The target is an EAL domain-containing protein from Alphaproteobacteria.

Target sequence: MVFEFPQADLLSMDERTRNRLSALGESGYSFGLDHVDDLRLDAAFLKSLYVRFVKVDADILLGEQVDLHPGDVRRALKRQGIDLIASKIEEESQVLELLDLDISLAQGYLFGKPRLNREDGGGESG

Starting minibinder sequence: MSIESARLSGNILHVTLLVRDRRGRIRRFPVLVPQEDDPGRPPERIIVELENNRLYVEWVYRN

Structure prediction before any mutation:
Amino acid sequence: MVFEFPQADLLSMDERTRNRLSALGESGYSFGLDHVDDLRLDAAFLKSLYVRFVKVDADILLGEQVDLHPGDVRRALKRQGIDLIASKIEEESQVLELLDLDISLAQGYLFGKPRLNREDGGGESG
Amino acid sequence: MSIESARLSGNILHVTLLVRDRRGRIRRFPVLVPQEDDPGRPPERIIVELENNRLYVEWVYRN
């Protein structure tokens, strides 16, 4: 079972909530961190909360960073068993730039959305 | 860019793209495509297309 929560919740998390996440993690739950806009992440802390992946929009990964290389962030997360996932890739050039940073795991429909008009049984969109 | 493989695991389609970088090397680029409109049953087939460097996924279900 995997649940995602935003980085902002991590920053406001109290000890009771951390203990609840750890207990769920020990019972087999895994977590993902999303809506990440600050790449200064504590990978060991995230691992202690059973966070298994971190999703970051491509434009944030490829934007200007002060004293921070996104490839180093990905490697630090990987050392703790955490996958860095690029999301909202909108241009082919972003794929090439991510590969240059040694970031090669993504989520989504590169520049497109699922086509719903051929599916029987309902067409809800995300 | 081209599709090397697509494999369904749970409700997430794992698509591996082959991407030629600016130096001519072929690089693998895995993409995770979660099923957004899950009807609670397995699809009959999944159509995966790459057109104009855009990845399109269609989930087809039996009536």
């Amino acid at each position: 079972m995997v649940f995602e929560f935003p980085q902002a919740d991590l920053l406001s998390m109290d000890e009771r909530t951390r203990n609840r996440l750890s207990a769920l993690g020990e019972s087999g739950y895994s977590f993902g961190l999303d809506h990440v806009d600050d790449l200064r992440l504590d990978a060991a802390f995230l691992k202690s909360l059973y966070v298994r992946f971190v999703k970051v929009d491509a434009d944030i990964l490829l934007g200007e960073q002060v004293d921070l290389h996104p490839g180093d962030v990905r490697r630090a997360l990987k050392r703790q068993g955490i996958d860095l996932i690029a999301s909202k890739i909108e241009e082919e050039s972003q794929v090439l730039e991510l590969l240059d940073l040694d970031i090669s795991l993504a989520q989504g429909y590169l520049f497109g959305k699922p086509r719903l008009n051929r599916e029987d049984g309902g067409g809800e969109s995300g | 860019m081209s599709i090397e493989s697509a494999r369904l695991s749970g409700n997430i389609l794992h698509v591996t793209l082959l991407v030629r970088d600016r130096r001519g090397r072929i690089r693998r680029f895995p993409v995770l495509v979660p099923q957004e409109d899950d009807p609670g049953r397995p699809p009959e087939r999944i159509i995966v297309e790459l057109e104009n460097n855009r990845l399109y996924v269609e989930w087809v279900y039996r009536n």

All structures and outcomes described here are model predictions, and none has been measured experimentally.

Modeling suggests that with V57A the binder loses affinity for the target. In the parent, the best design so far, V57 sits on the fifth strand and rests against the target's Y109. Alanine makes no steady contact there, and although the binder's L55 picks up a contact with the target's L110, that does not appear to compensate. A single methyl group is probably too short to reach the tyrosine ring. We keep the starting design as the parent.

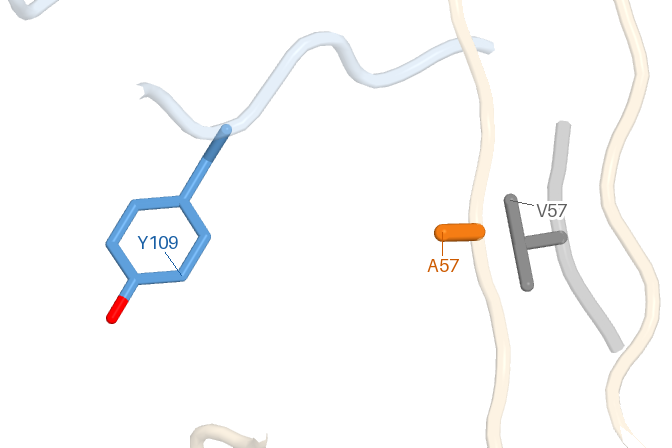
V57A beside the target's Y109, with the old side chain in gray, the new one in orange and target residues in blue. Dashes in these pictures mark polar contacts in a single prediction; the discussion ignores those that don't recur across predictions.

Once D21N is made, the binder is predicted to grip the target about as tightly as the parent does. This position on the second strand only grazes the target's L96, whether it holds aspartate or asparagine. The mutation removes a charge while preserving shape, and that charge has no evident partner across the interface. The parent is unchanged.

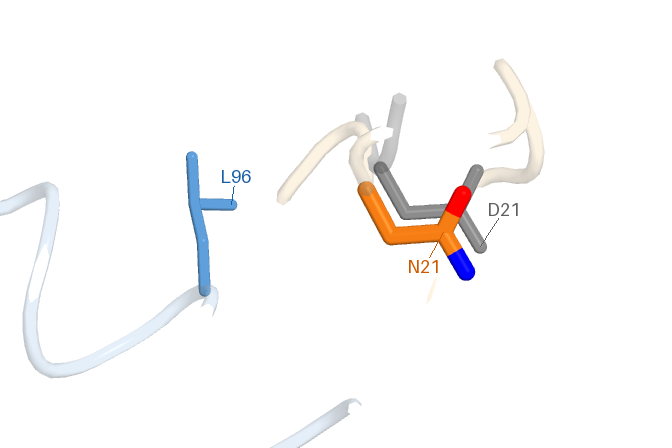
D21N and the target's L96.

The computed effect of N53L is strongly unfavorable for binding. In the parent, the binder's loop residue N53 lies against the target's E92 and hydrogen bonds to it. With leucine, the model cannot settle on a reliable placement for the binder. Leucine is about the size of asparagine but has no side-chain hydrogen bond donor, so the likely problem is a greasy group facing a carboxylate that has lost its partner. Asparagine may also help shape this loop. N53 stays.

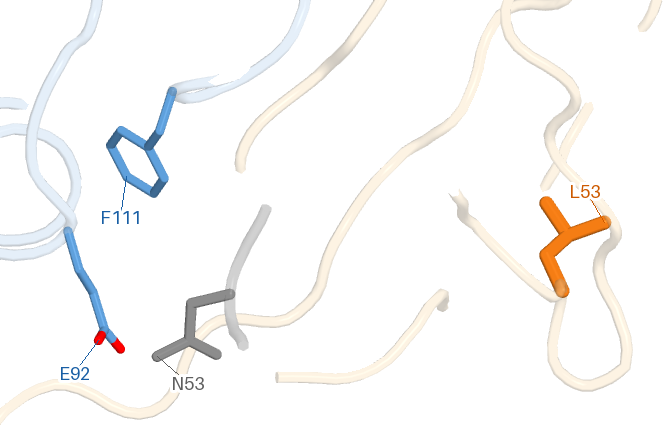
N53L laid onto the parent's pose, with the target's E92 and F111.

For R54K, predicted affinity improves over the parent. The arginine, on the binder's fifth strand, leans on the target's F111 and donates a hydrogen bond to its backbone. Lysine keeps the packing and gives up the hydrogen bond, so the contacts alone do not explain the gain. They do suggest that the bond is dispensable and that an aliphatic stem against the ring is enough. R54K is carried forward.

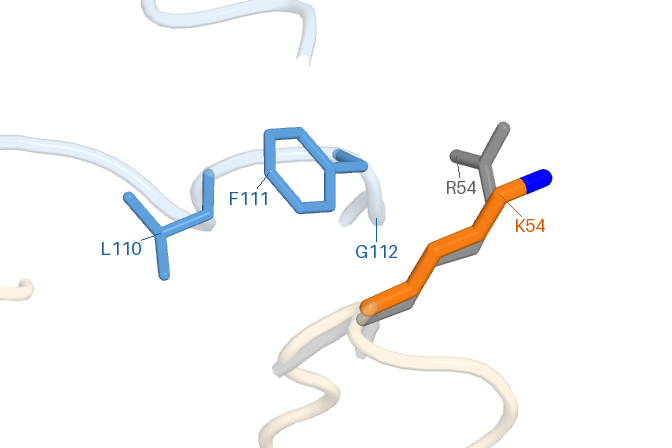
R54K with the target's L110, F111 and G112.

Modeling suggests that the binder gains affinity with R23Q/P30R. Loop position 23 goes from having no steady contact to just brushing the target's D100. Position 30 lies on the binder's third strand, which pairs with the target's strand around A106. Proline packs against the target's S104 and makes a backbone hydrogen bond with A106. Arginine retains that bond, adds a backbone bond with S104 and lays its side chain on L105, while the binder's V31 loses touch with A106.

Proline has no amide hydrogen, so replacing it plausibly lets the strand pairing extend. That is the more obvious explanation, although the two mutations are not tested separately. Both go into the new parent.

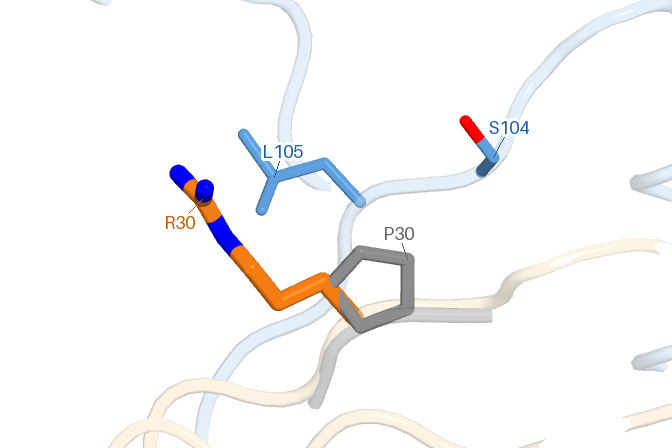
P30R alongside the target's S104 and L105.

With E51Q/N52D in place, the binder is expected to hold the target about as firmly as the parent does. On the fourth strand, E51 trades its salt bridge to the target's R115 for a glutamine hydrogen bond. Loop position 52 makes no steady contact as either residue. Elsewhere, the binder's R30, L32 and E36 lose their packing against the target's L105, Q107 and Y109, respectively. A neutral polar partner for R115 seems adequate in this combination, but the variant offers no advantage and is set aside.

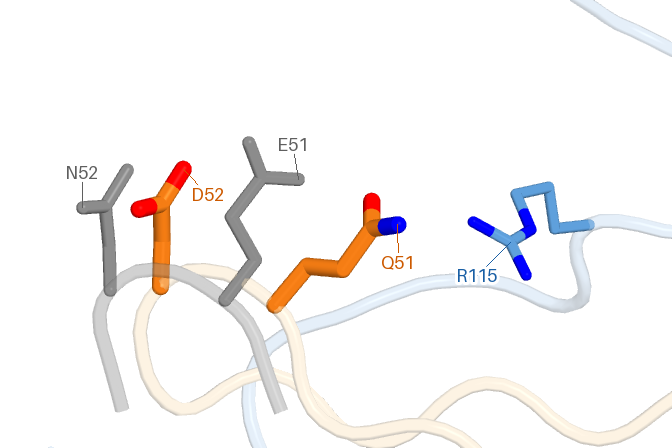
E51Q/N52D near the target's R115.

The pair R27K/L55A is predicted to be unfavorable for binding. The parent's R27, on the third strand, lies across the target's L99 and forms a salt bridge with D102. Lysine preserves the packing but loses the bridge, perhaps because it is shorter and lacks the broad guanidinium group. On the fifth strand, L55 contacts the target's F111, whereas alanine contacts L110 instead. Either the lost bridge or the reduced hydrophobic bulk could account for the decline, and we keep neither mutation.

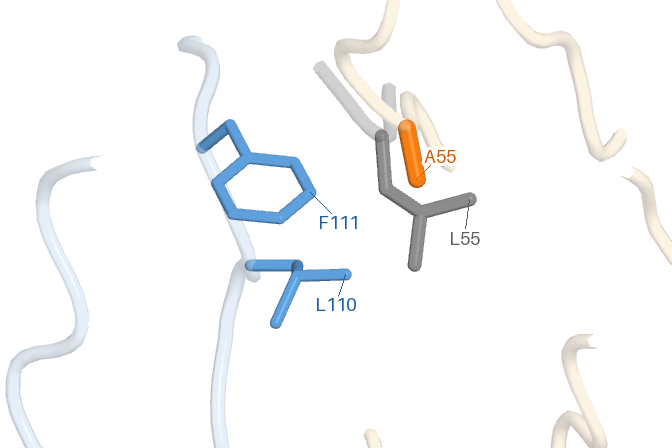
L55A with the target's L110 and F111.

For V19W/R22W, computed affinity falls below that of the parent. V19, on the binder's second strand, fits against V95 and L99 of a target helix. Tryptophan keeps these contacts and spreads onto the target's E92, L96, L110 and F111. Meanwhile, loop position 22 loses its salt bridge to the target's D100, which the new tryptophan hardly reaches, and the binder's M1 comes away from E92.

Touching more of the target is therefore no guarantee of a better design. The large ring at 19 may crowd a site that valine already fills, or the lost bridge may outweigh the extra packing. The parent stands.

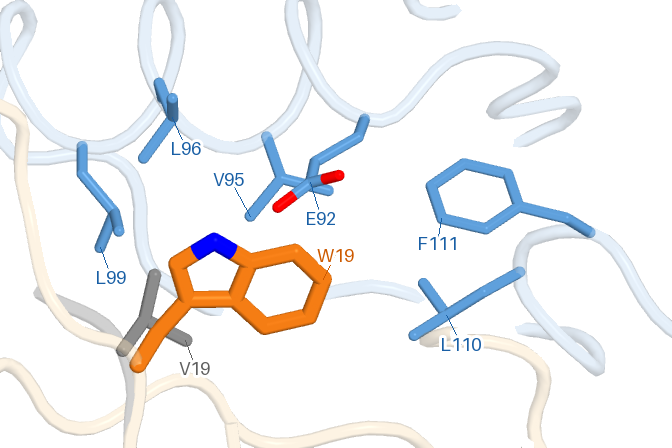
V19W among the target's E92, V95, L96, L99, L110 and F111.

Modeling suggests that the binder retains its affinity with Y56R. The tyrosine, on the fifth strand, rests against the target's K113 and R115. Arginine makes no steady contact, which is unsurprising for a positive side chain near two others, and the binder's E36 also loses contact with the target's Y109. Since the prediction hardly moves, the tyrosine's packing appears to contribute little. The mutation is not adopted.

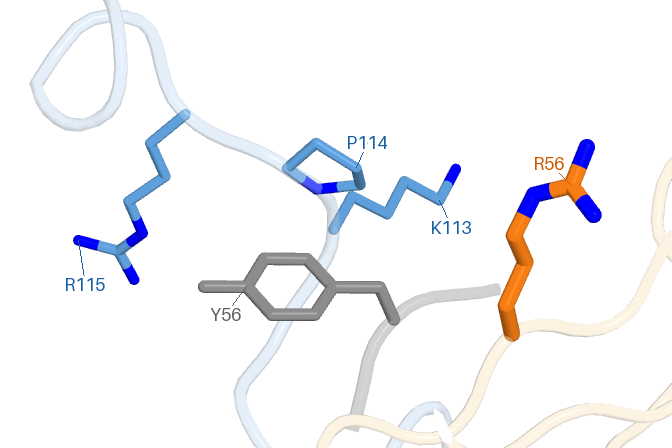
Y56R near the target's K113, P114 and R115.

Once R27Y/L55E is made, the binder is predicted to grip the target far more loosely than the parent does. No dependable docking emerges, so we can reason only from the parent. Tyrosine at 27 cannot reproduce the salt bridge to the target's D102, and glutamate at 55 puts a charge where leucine meets the target's F111. Burying a carboxylate against a hydrophobic surface is costly, but we cannot divide the effect between the two mutations. Both are dropped.

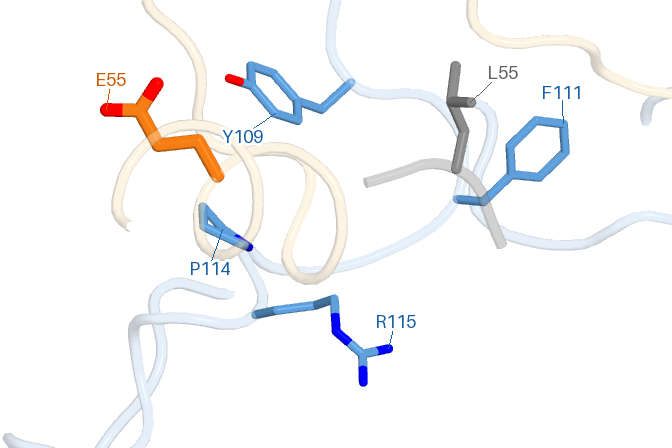
L55E laid onto the parent's pose, with the target's Y109, F111, P114 and R115.

The predicted effect of N53M/E58W is also strongly unfavorable, and the binder's placement again becomes uncertain. Methionine removes the amide that hydrogen bonds to the target's E92. Tryptophan replaces a fifth-strand glutamate that rests against the target's L116 in the parent. The result resembles that of N53L, so losing the asparagine could be sufficient, though the tryptophan may contribute too. We stay with the parent.

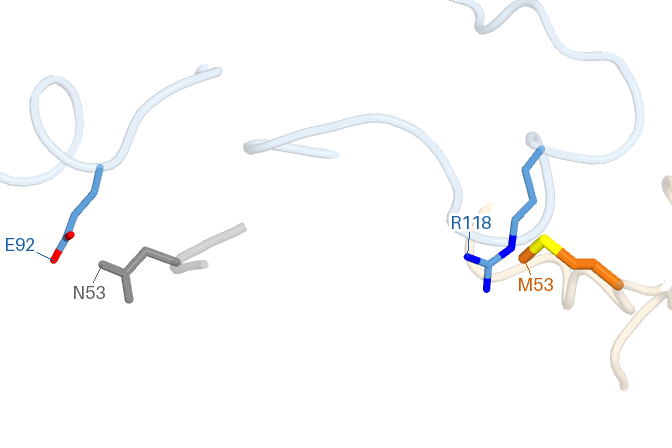
N53M laid onto the parent's pose, with the target's E92 and R118.

For F29Y/Y56R, predicted affinity declines from the parent. F29 projects from the binder's third strand into a largely hydrophobic pocket lined by the target's I89, V95, L98, L99, S104 and A106. Tyrosine occupies the same pocket but loses contact with L98, while arginine at 56 again gives up the packing on the target's K113 and R115.

Y56R alone is neutral on this same parent, which points to F29Y as the cause. The added hydroxyl probably has to shed water without finding a good partner, and it may keep the ring from seating fully. The variant is not kept.

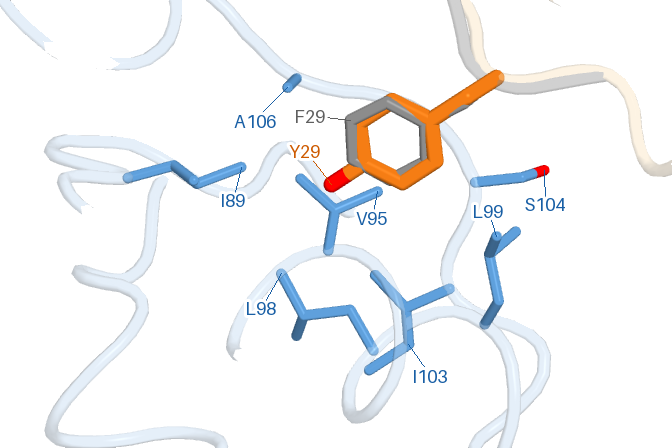
F29Y with the target's I89, V95, L98, L99, I103, S104 and A106.

Modeling suggests that V33I/G40D gives the binder greater affinity for the target. Position 33, on the third strand, packs against the target's Y109 both before and after the mutation. Loop position 40 has no steady contact as glycine or aspartate, and the binder's E36 loses its contact with Y109. Isoleucine keeps the beta branching that suits a strand, and its extra carbon may cover the tyrosine better. An indirect effect of the aspartate on its loop is also possible, and the contacts do not settle the matter. Both mutations are carried forward.

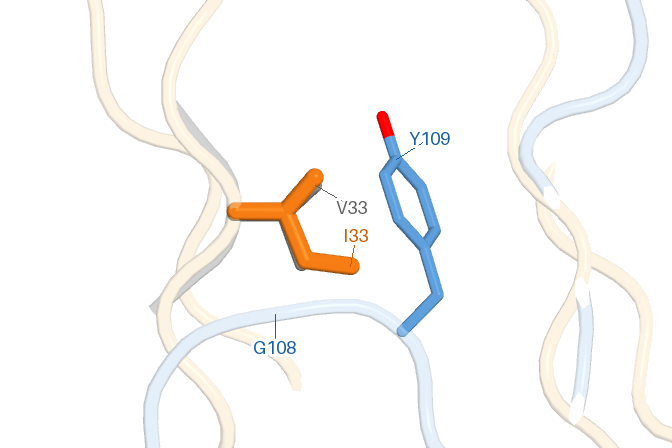
V33I with the target's G108 and Y109.

With R22A/L55R, the binder is expected to hold the target much more loosely than the parent does. Alanine at 22 gives up both the packing on the target's L96 and the salt bridge to D100. In this parent, L55 makes a backbone hydrogen bond with the target's L110, whereas arginine at 55 has no steady contact.

The binder also shifts. Its M1 now touches the target's V95 and F111, and its V19 reaches L96, but its R27, V31 and N53 lose the D102 bridge, the L110 packing and the E92 hydrogen bond, respectively. A side-chain swap can evidently disturb even a backbone interaction, presumably by moving the strand. Neither mutation is retained.

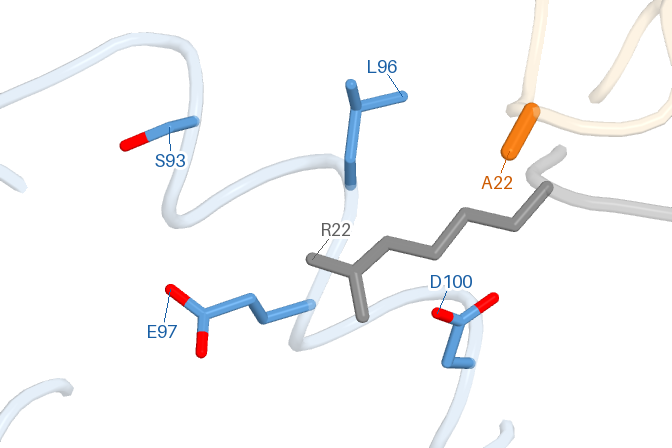
R22A beside the target's S93, L96, E97 and D100.

The pair L17F/R27F is computed to be strongly unfavorable for binding, and no trustworthy arrangement of the complex is found. In the parent, L17 on the second strand only skims the target's L110, so a larger ring might disturb either the interface or the binder's own packing. R27 lies on the target's L99, hydrogen bonds to its backbone and bridges to D102. Phenylalanine can supply neither polar interaction. Every variant replacing R27 fares worse, though each carries a second mutation. The parent is unchanged.

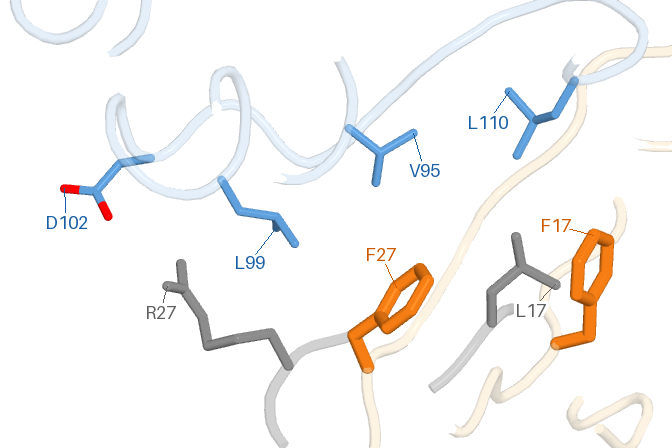
L17F/R27F laid onto the parent's pose, with the target's V95, L99, D102 and L110.

For N53M/K54Q, predicted affinity drops far below that of the parent. The binder leaves the site where its N53 meets the target's E92 and its K54 meets F111, and moves to the target's N-terminal region. There, M53 contacts the target's F5, D9, M13 and T17, while Q54 only brushes E4, F5 and D9. The binder's V48 finds the target's F3 and its L50 finds R20 and L21, but its R27 and V57 lose the L99 backbone bond and the Y109 packing.

This more likely reflects loss of the original site than discovery of a useful one. It fits the other replacements of N53, although K54Q may share responsibility. The variant is discarded.

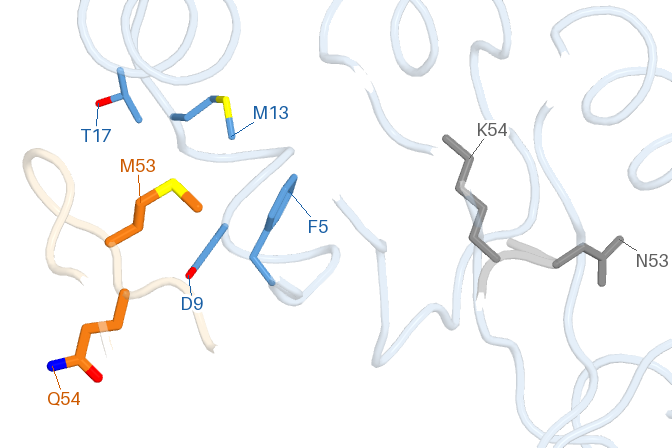
N53M/K54Q near the target's F5, D9, M13 and T17, with the parent laid onto the new pose.

The best design overall carries R23Q/P30R/V33I/G40D/R54K. It is predicted to bind far better than the starting design, and its interface is modeled with confidence.

Final minibinder sequence: MSIESARLSGNILHVTLLVRDRQGRIRRFRVLIPQEDDPDRPPERIIVELENNKLYVEWVYRN

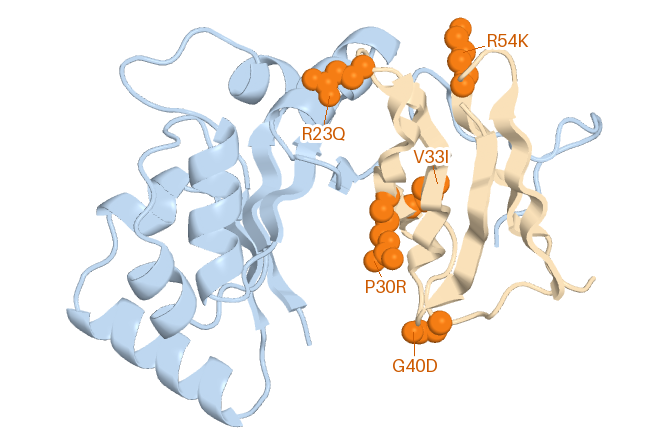
The final complex, with the target in pale blue, the binder in pale orange and side chains that differ from the start as orange spheres.

The predictions favor a binder whose third strand pairs with the target's backbone at S104, A106 and G108 through positions 30 and 32, apparently helped by a residue at 30 that can donate a backbone hydrogen bond. Beside that strand, they favor F29 in the hydrophobic pocket and a compact V19 against the target's V95 and L99. Branched aliphatic residues at binder positions 33 and 57 suit the target's Y109, while K54 and L55 suit its F111 and L110.

Around this core, the favored designs give the target's acidic residues polar partners: N53 for E92, R22 for D100 and R27 for D102. The evidence is most direct for N53, since the arginines are only changed alongside other positions. Binder positions 21, 51, 52 and 56 tolerate the mutations tried. The predictions argue against a hydrophobic residue at 53, a hydroxyl on the ring at 29 and alanine at 57, and, less conclusively, against a charge at 55 or bulky aromatics at 17, 19, 22 and 27.